# Reading a minibinder interface with archaeal Rpo11

Our target was Rpo11, a subunit of the archaeal DNA-directed RNA polymerase: MNAQVISSEAKEINLSITETDIGILYLIQHELLKESNIDFAGVIVKHPLTNECWMRINSSSKPLGEIKKATDSAIKMADEFKQLFNSKLKVN

Our starting design was this 90-residue minibinder: NMKYAIMLLSIFIDMLDKSVAEWKAAGGSKDDLKKAFKKHYKKAKKEYKKLIKKMKKNGESEADIRKIIAKYSVAKIAAKSALDDYLANN

Here is the predicted structure of the unmutated complex.
Amino acid sequence: MNAQVISSEAKEINLSITETDIGILYLIQHELLKESNIDFAGVIVKHPLTNECWMRINSSSKPLGEIKKATDSAIKMADEFKQLFNSKLKVN
Amino acid sequence: NMKYAIMLLSIFIDMLDKSVAEWKAAGGSKDDLKKAFKKHYKKAKKEYKKLIKKMKKNGESEADIRKIIAKYSVAKIAAKSALDDYLANN
């Protein structure tokens, strides 16, 4: 995942994201929207062939802090799936 | 809604079980594992696409469809990571 800040203000951040799966961005969006201080979280595909996506987050608190929290939740979910796969690979 | 998440999980469990069974039946080499995983992941991707089409046909919300897309992507990344780790360490 490669994320670049398009614009950043006290309560709004816009990101350009490449080298990631759209489904991961939808997961981050879902995790953000669980928080009551998130007013908006949206994902659009900018360039389908280059797989560039844009995210906009509006938050009553620090948008980057909320993104980190949501990303950490996404990583935790991926680790749970990975443990399942590891158990299948280890079975003799 | 829980129905579709269970169906997605079943797709990945089936892919794993068939990949491991084919891997061991072929001789249990690293190349056998890569080949079996690639084959059965392709089939799982087709089943996933059918699942998404079914959700759209049944009028499921965009938000619910995005949740299943998210779970698929997480499971895909996790499976590739586990495979890569196994191949690097064995």

Let's begin with the site. One helical stretch of the target offered G23, I24, Y26, L27, Q29 and H30, with the acidic D21 on a neighbouring loop. Another offered the hydrophobic M77, F81, F85 and L89, alongside K82 and K88. The binder laid its third helix across both, while its first helix met the target around F85.

All the structures and binding effects here came from computational prediction, and none was measured. Each candidate was compared with its parent, the best design up to that point.

## L33M

We start in the binder's second helix, where L33, resting against target L89, became methionine. With this mutation, predicted affinity for the target rose, and the candidate became the parent.

M33 itself made no lasting contact with the target. Elsewhere, binder L9 settled against target F81, L84 and F85, while binder L16 and D17 let go of target K88, and binder R66 lost its hydrogen bond to target Q29. The benefit may have been indirect, through a reseating of the first helix.

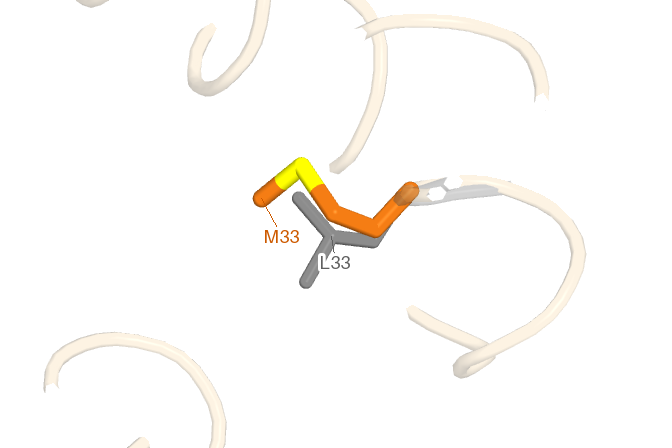
L33M, with the old binder laid onto the new pose, the old side chain gray and the new one orange; target residues, blue in the close-ups, are too distant to appear here. Throughout, dashed lines are the polar contacts of just the one model drawn; the text goes by what most predictions agree on, which may be fewer bonds.

## D17K

Binder D17, in the first helix, only grazed target N92, and lysine reversed its charge. With D17K, the modelled complex seemed just as tightly bound, so the parent stayed.

K17 lay against target K88, and binder I13 reached target L84. Any gain in packing may have been offset by bringing positive charges together.

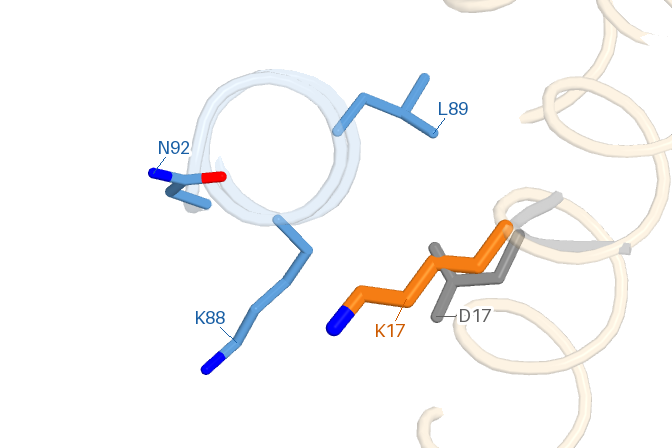
D17K, with target K88, L89 and N92.

## A70K

In the third helix, binder A70 sat against target Y26 and L27. In the presence of A70K, predicted binding appeared greatly diminished, and the mutation was dropped.

The complex could not be modelled reliably, so we have no new contacts to inspect. A long, charged side chain probably could not fit where a methyl group had met a hydrophobic surface.

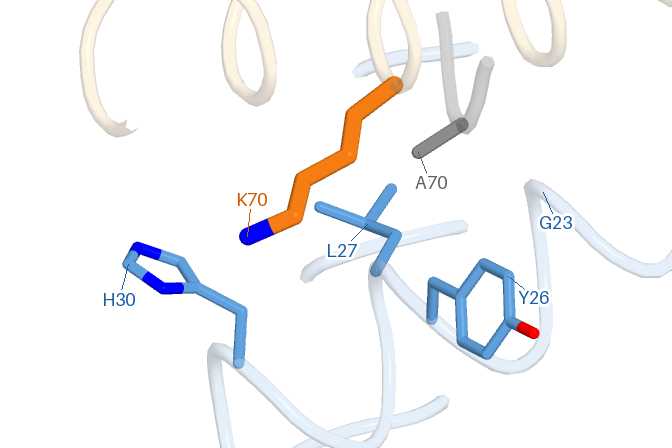
A70K, with target G23, Y26, L27 and H30.

## D17E

Binder D17, at the fringe of target N92, became glutamate, keeping its charge on a longer arm. The prediction was no real change from the parent, which was retained.

E17 did reach target N92, touching it and forming a hydrogen bond. Such a bond at the rim may be worth little, since water can satisfy both partners.

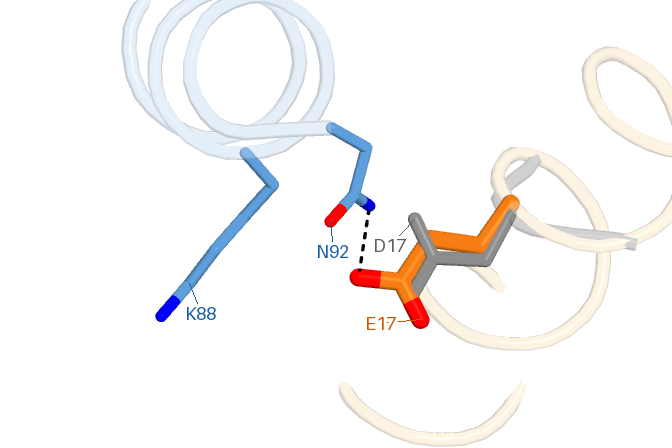
D17E, with target K88 and N92.

## V74I

Binder V74 nestled among target M77, A78 and F81, and isoleucine enlarged it by one carbon. The mutation seemed neutral for computed binding and was not kept.

I74 held those contacts and added target I24 and L27. The pocket apparently had room, but valine may already have buried enough of it.

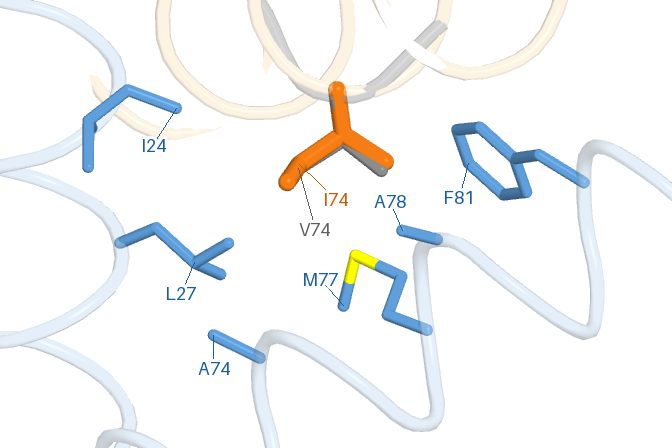
V74I, with target I24, L27, A74, M77, A78 and F81.

## K76E

Binder K76 formed a salt bridge with target D21, and here it became glutamate. The binder's affinity was predicted to fall sharply, so the lysine stayed.

E76 placed its negative charge close to that of target D21. Turning an attraction into a repulsion is the likely explanation, although this candidate cannot separate the lost bridge from the added repulsion.

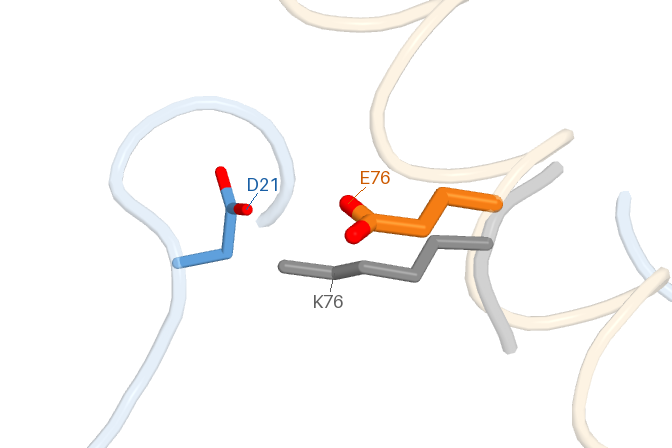
K76E, with target D21.

## A78W

The binder's A78, tucked against target F81, K82 and F85, became tryptophan. With A78W, the modelled complex seemed far more loosely bound, and the candidate was set aside.

No trustworthy arrangement of the two chains emerged. Aromatic neighbours can welcome another ring, but only given space, and the helices here probably lay too close together.

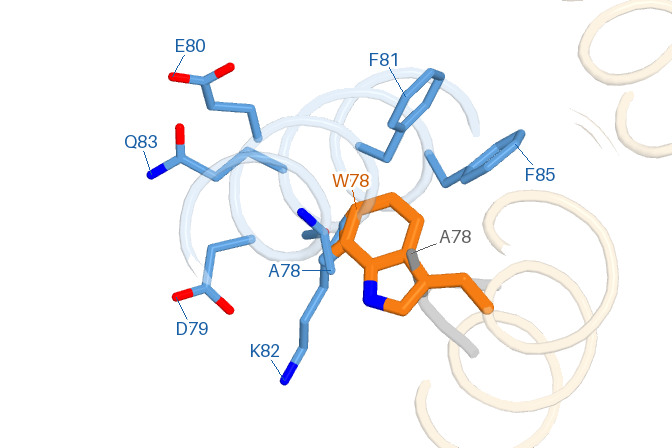
A78W, with the surrounding target residues, including F81, K82 and F85.

## K71F

Binder K71 leaned on target F81 and was exchanged for phenylalanine. In the presence of K71F, predicted binding appeared unaffected, and the parent stood.

F71 touched target M77 as well as F81, and binder R66 regained its hydrogen bond to target Q29. The hydrocarbon stem of lysine may already have supplied most of the useful packing.

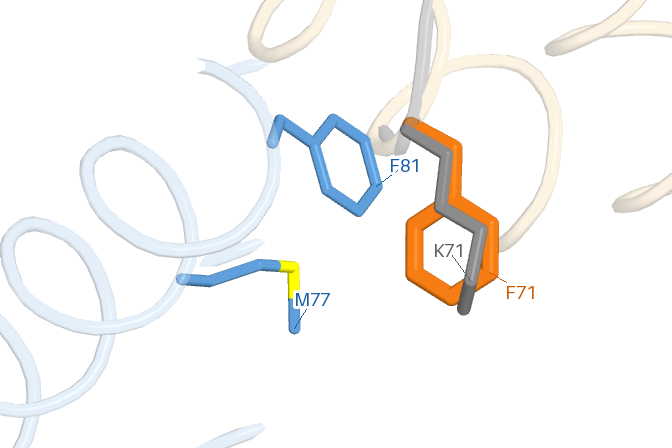
K71F, with target M77 and F81.

## K67L

Binder K67, one turn back along the third helix, only brushed target H30. Replacing it with leucine gave a predicted improvement on the parent, and K67L was carried forward with L33M.

L67 now rested firmly on target H30, and the hydrogen bond from binder R66 to target Q29 returned. That bond had also returned with K71F, without benefit, so the likelier cause was leucine's nonpolar fit against the histidine ring.

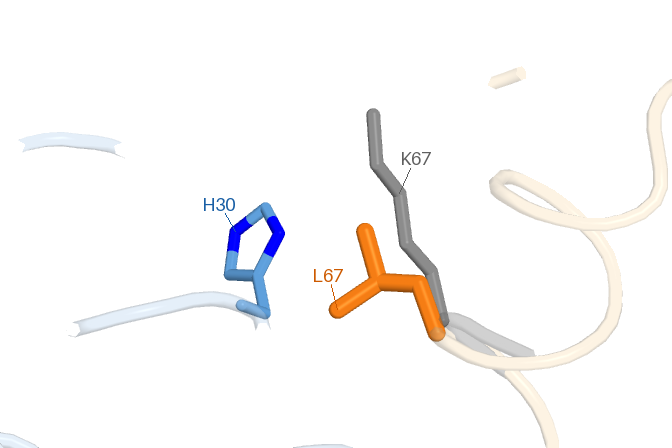
K67L, with target H30.

## L16Y

Back in the first helix, binder L16 lay against target F85. A tyrosine there seemed to make little difference to computed binding, and we kept the leucine.

Y16 spread across target F85, K88 and L89, and binder D17 recovered its salt bridge with target K88. However, binder L9 lost target F85, and binder I13 traded target F85 and K88 for L84. The gains and losses plausibly cancelled.

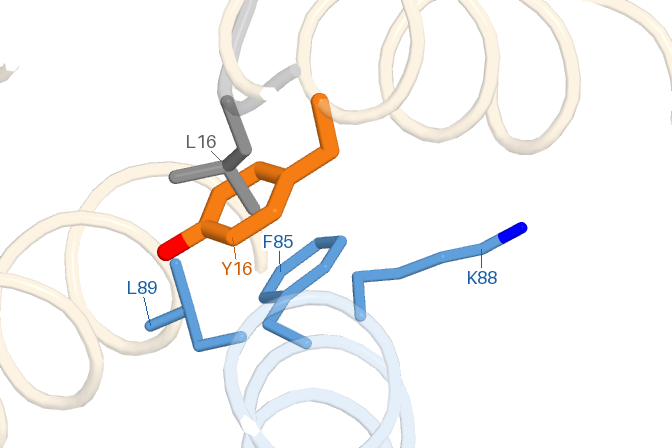
L16Y, with target F85, K88 and L89.

## V74R

Binder V74, still seated on target M77, A78 and F81, became arginine. Affinity was predicted to drop steeply, and the parent remained.

The prediction gave no dependable placement for the binder. Since isoleucine had been tolerated, the trouble was presumably arginine's much greater length, together with the cost of burying a charge in a hydrophobic pocket.

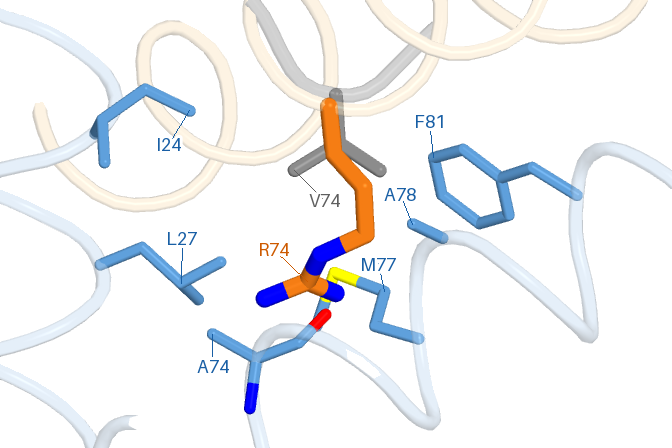
V74R laid onto the earlier design's pose, with target I24, L27, A74, M77, A78 and F81.

## V74I on the L33M/K67L parent

Isoleucine again replaced binder V74 against target M77, A78 and F81, this time with L67 present. The modelled complex seemed about as tightly bound as before, so valine stayed.

I74 added target L27 to the existing contacts. Here too, touching more of the pocket did not evidently mean fitting it better.

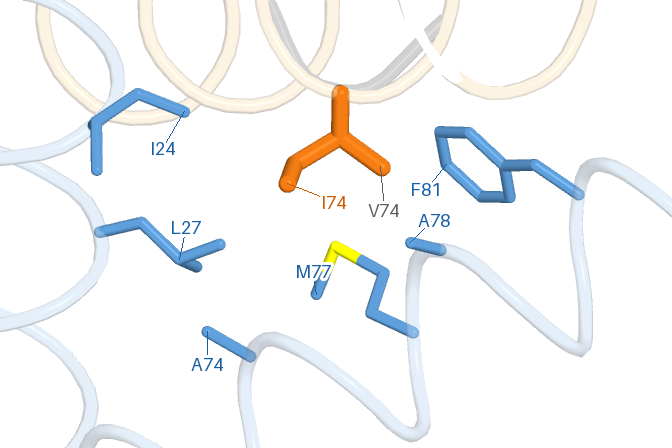
V74I, among target I24, L27, A74, M77, A78 and F81.

## I69E

Binder I69, which lay against target Y26, became glutamate. In the presence of I69E, predicted binding appeared diminished, and the mutation was discarded.

E69 still touched target Y26, and binder I77 picked up target I24, but binder R66 lost its hydrogen bond to target Q29. A carboxylate was probably a poorer partner for the aromatic ring, and the lost bond may have contributed.

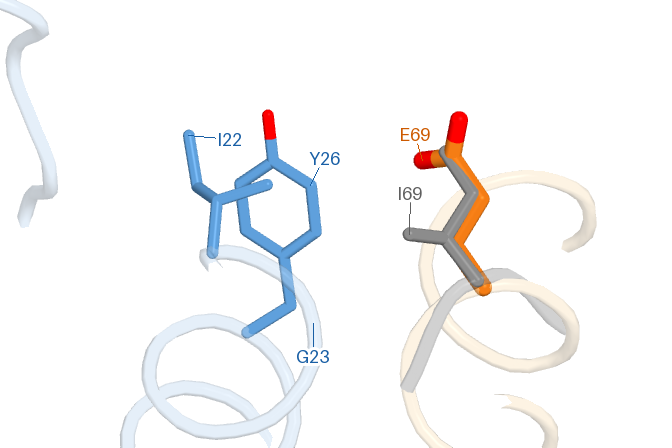
I69E, with target I22, G23 and Y26.

## L83Y

Toward the end of the third helix, binder L83 contacted target L89. Tyrosine at this position brought no appreciable predicted change from the parent and was not adopted.

Y83 only skimmed target L89. That the contact could loosen so cheaply suggests it carried little of the interface.

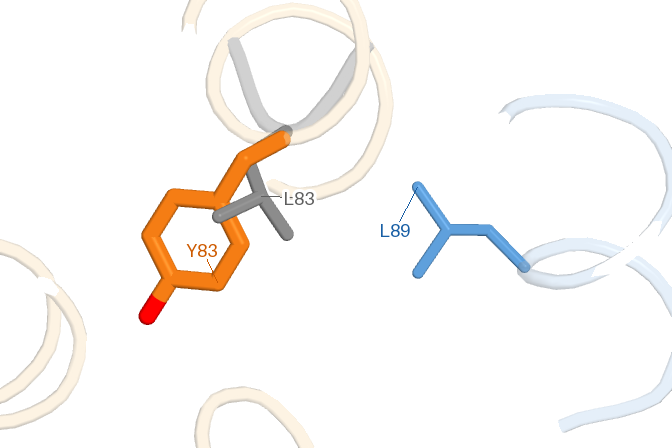
L83Y, with target L89.

## A75G

Binder A75 pressed its methyl group against target F81 and F85, and glycine removed that group. The mutation looked neutral for modelled binding, leaving the parent in place.

G75 hardly reached either ring, and binder S73 lost its packing against target D21. The contacts do not explain why these losses went unpenalised.

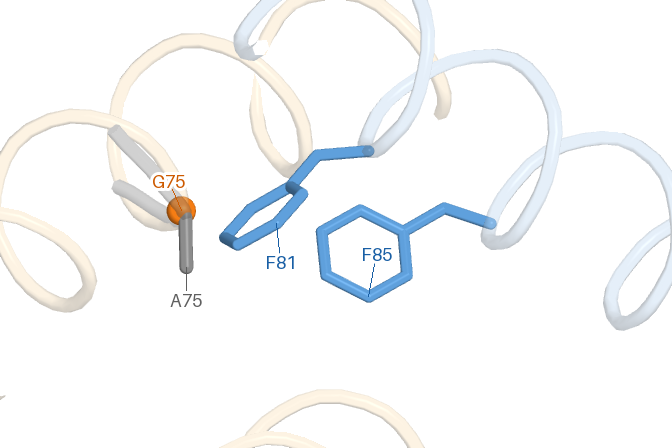
A75G, with target F81 and F85.

## S73A

Binder S73 hydrogen-bonded to target D21 and fitted against target D21, G23 and I24. With alanine in its place, affinity was expected to hold steady, and the parent was unchanged.

A73 kept the packing without the hydrogen bond, while binder L83 slipped off target L89. The hydroxyl therefore seemed dispensable, perhaps because binder K76 already gave target D21 a partner.

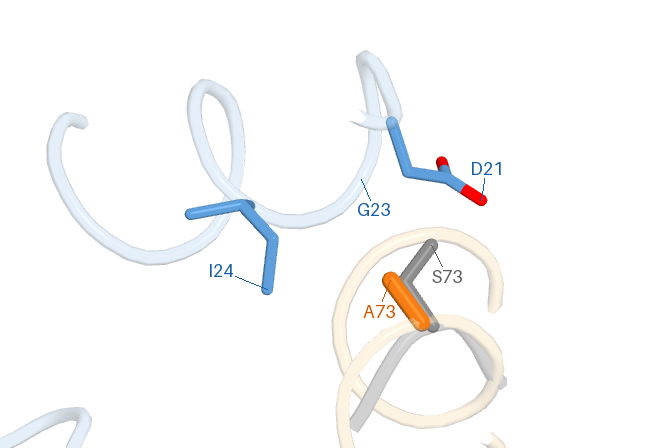
S73A, with target D21, G23 and I24.

## A70G

Binder A70, against target Y26 and L27, now became glycine. With A70G, the modelled complex seemed more tightly bound, and this candidate became the parent.

G70 made only glancing contact with target G23 and L27, so added packing cannot explain the gain. Recall the lysine at this position: both results would fit a gap so narrow that even a methyl group crowded it, though that remains an inference.

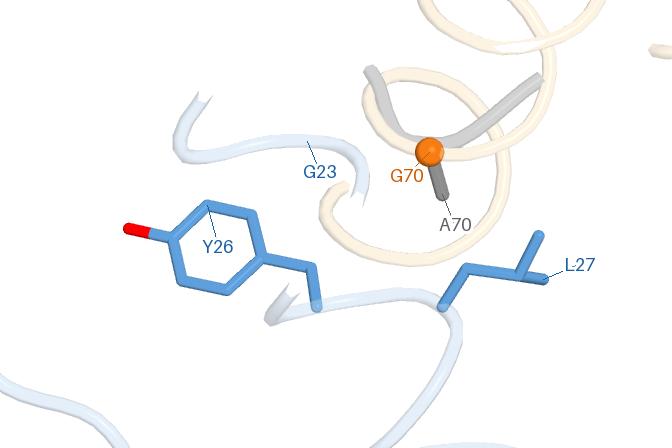
A70G, with target G23, Y26 and L27.

## F12P

Binder F12, in the first helix, met target F85 and was replaced by proline. In the presence of F12P, computed binding appeared unaffected, and phenylalanine was retained.

P12 still touched target F85, and binder L16 gained target L89, perhaps compensating for the missing ring. Proline usually destabilises a helix, so we should not read this as evidence that folding would be unharmed.

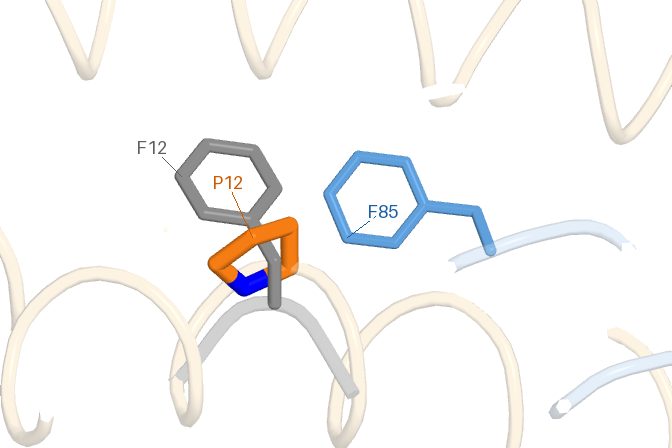
F12P, with target F85.

## V74I on the L33M/K67L/A70G parent

In this parent, binder V74 touched target L27 as well as M77, A78 and F81. Changing it to isoleucine left predicted binding level with the parent, which we kept.

I74 met exactly the same residues, so the extra carbon apparently had little to add.

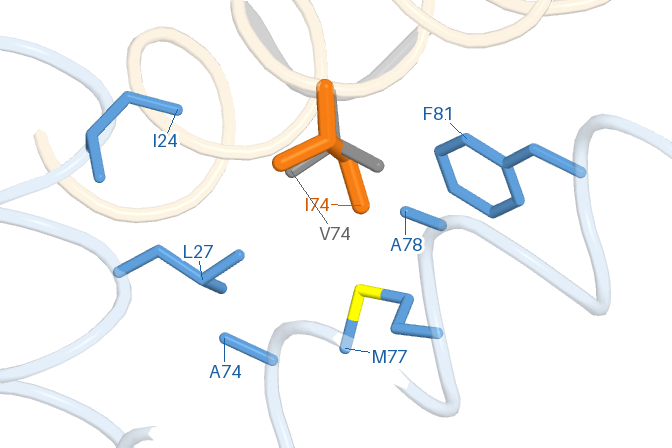
V74I, beside target I24, L27, A74, M77, A78 and F81.

## L33M/K67L/A70G

The best design overall carried L33M/K67L/A70G and was predicted to bind far better than the start. Here is its sequence: NMKYAIMLLSIFIDMLDKSVAEWKAAGGSKDDMKKAFKKHYKKAKKEYKKLIKKMKKNGESEADIRLIIGKYSVAKIAAKSALDDYLANN

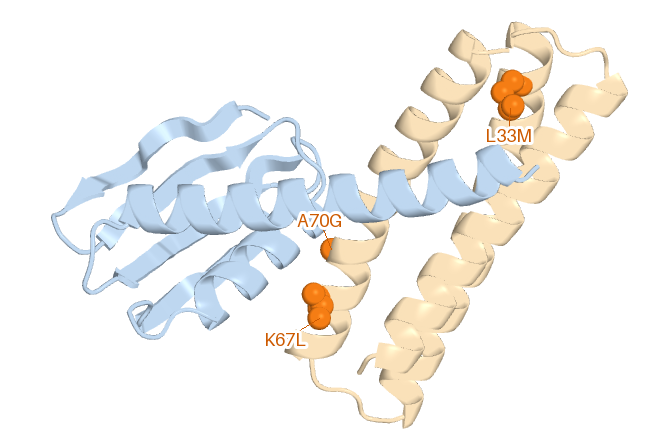
The whole final complex, with the target pale blue, the binder pale orange and the side chains that differ from the start as orange spheres.

So what does this target want from a binder? The predictions favored a third helix lying close against the site, with small residues at the tight spots. Glycine did best at binder position 70, and alanine suited position 78. Between them, position 74 took valine or isoleucine equally well in the pocket lined by target L27, M77, A78 and F81.

Around that core, the models preferred leucine at binder position 67 against target H30, hydrophobic isoleucine at 69 against target Y26, and positive lysine at 76 opposite target D21. Binder L9, F12, I13 and L16 covered target F85 from the first helix, whose seating methionine at binder position 33 may have helped. Binder positions 12, 16, 17, 71, 73, 75 and 83 tolerated the mutations tried, without gaining from them.

The predictions argued most strongly against bulk at binder positions 70 and 78, a long charged side chain at 74, and an acid at 76. They also disfavored an acid at 69, next to the ring of target Y26.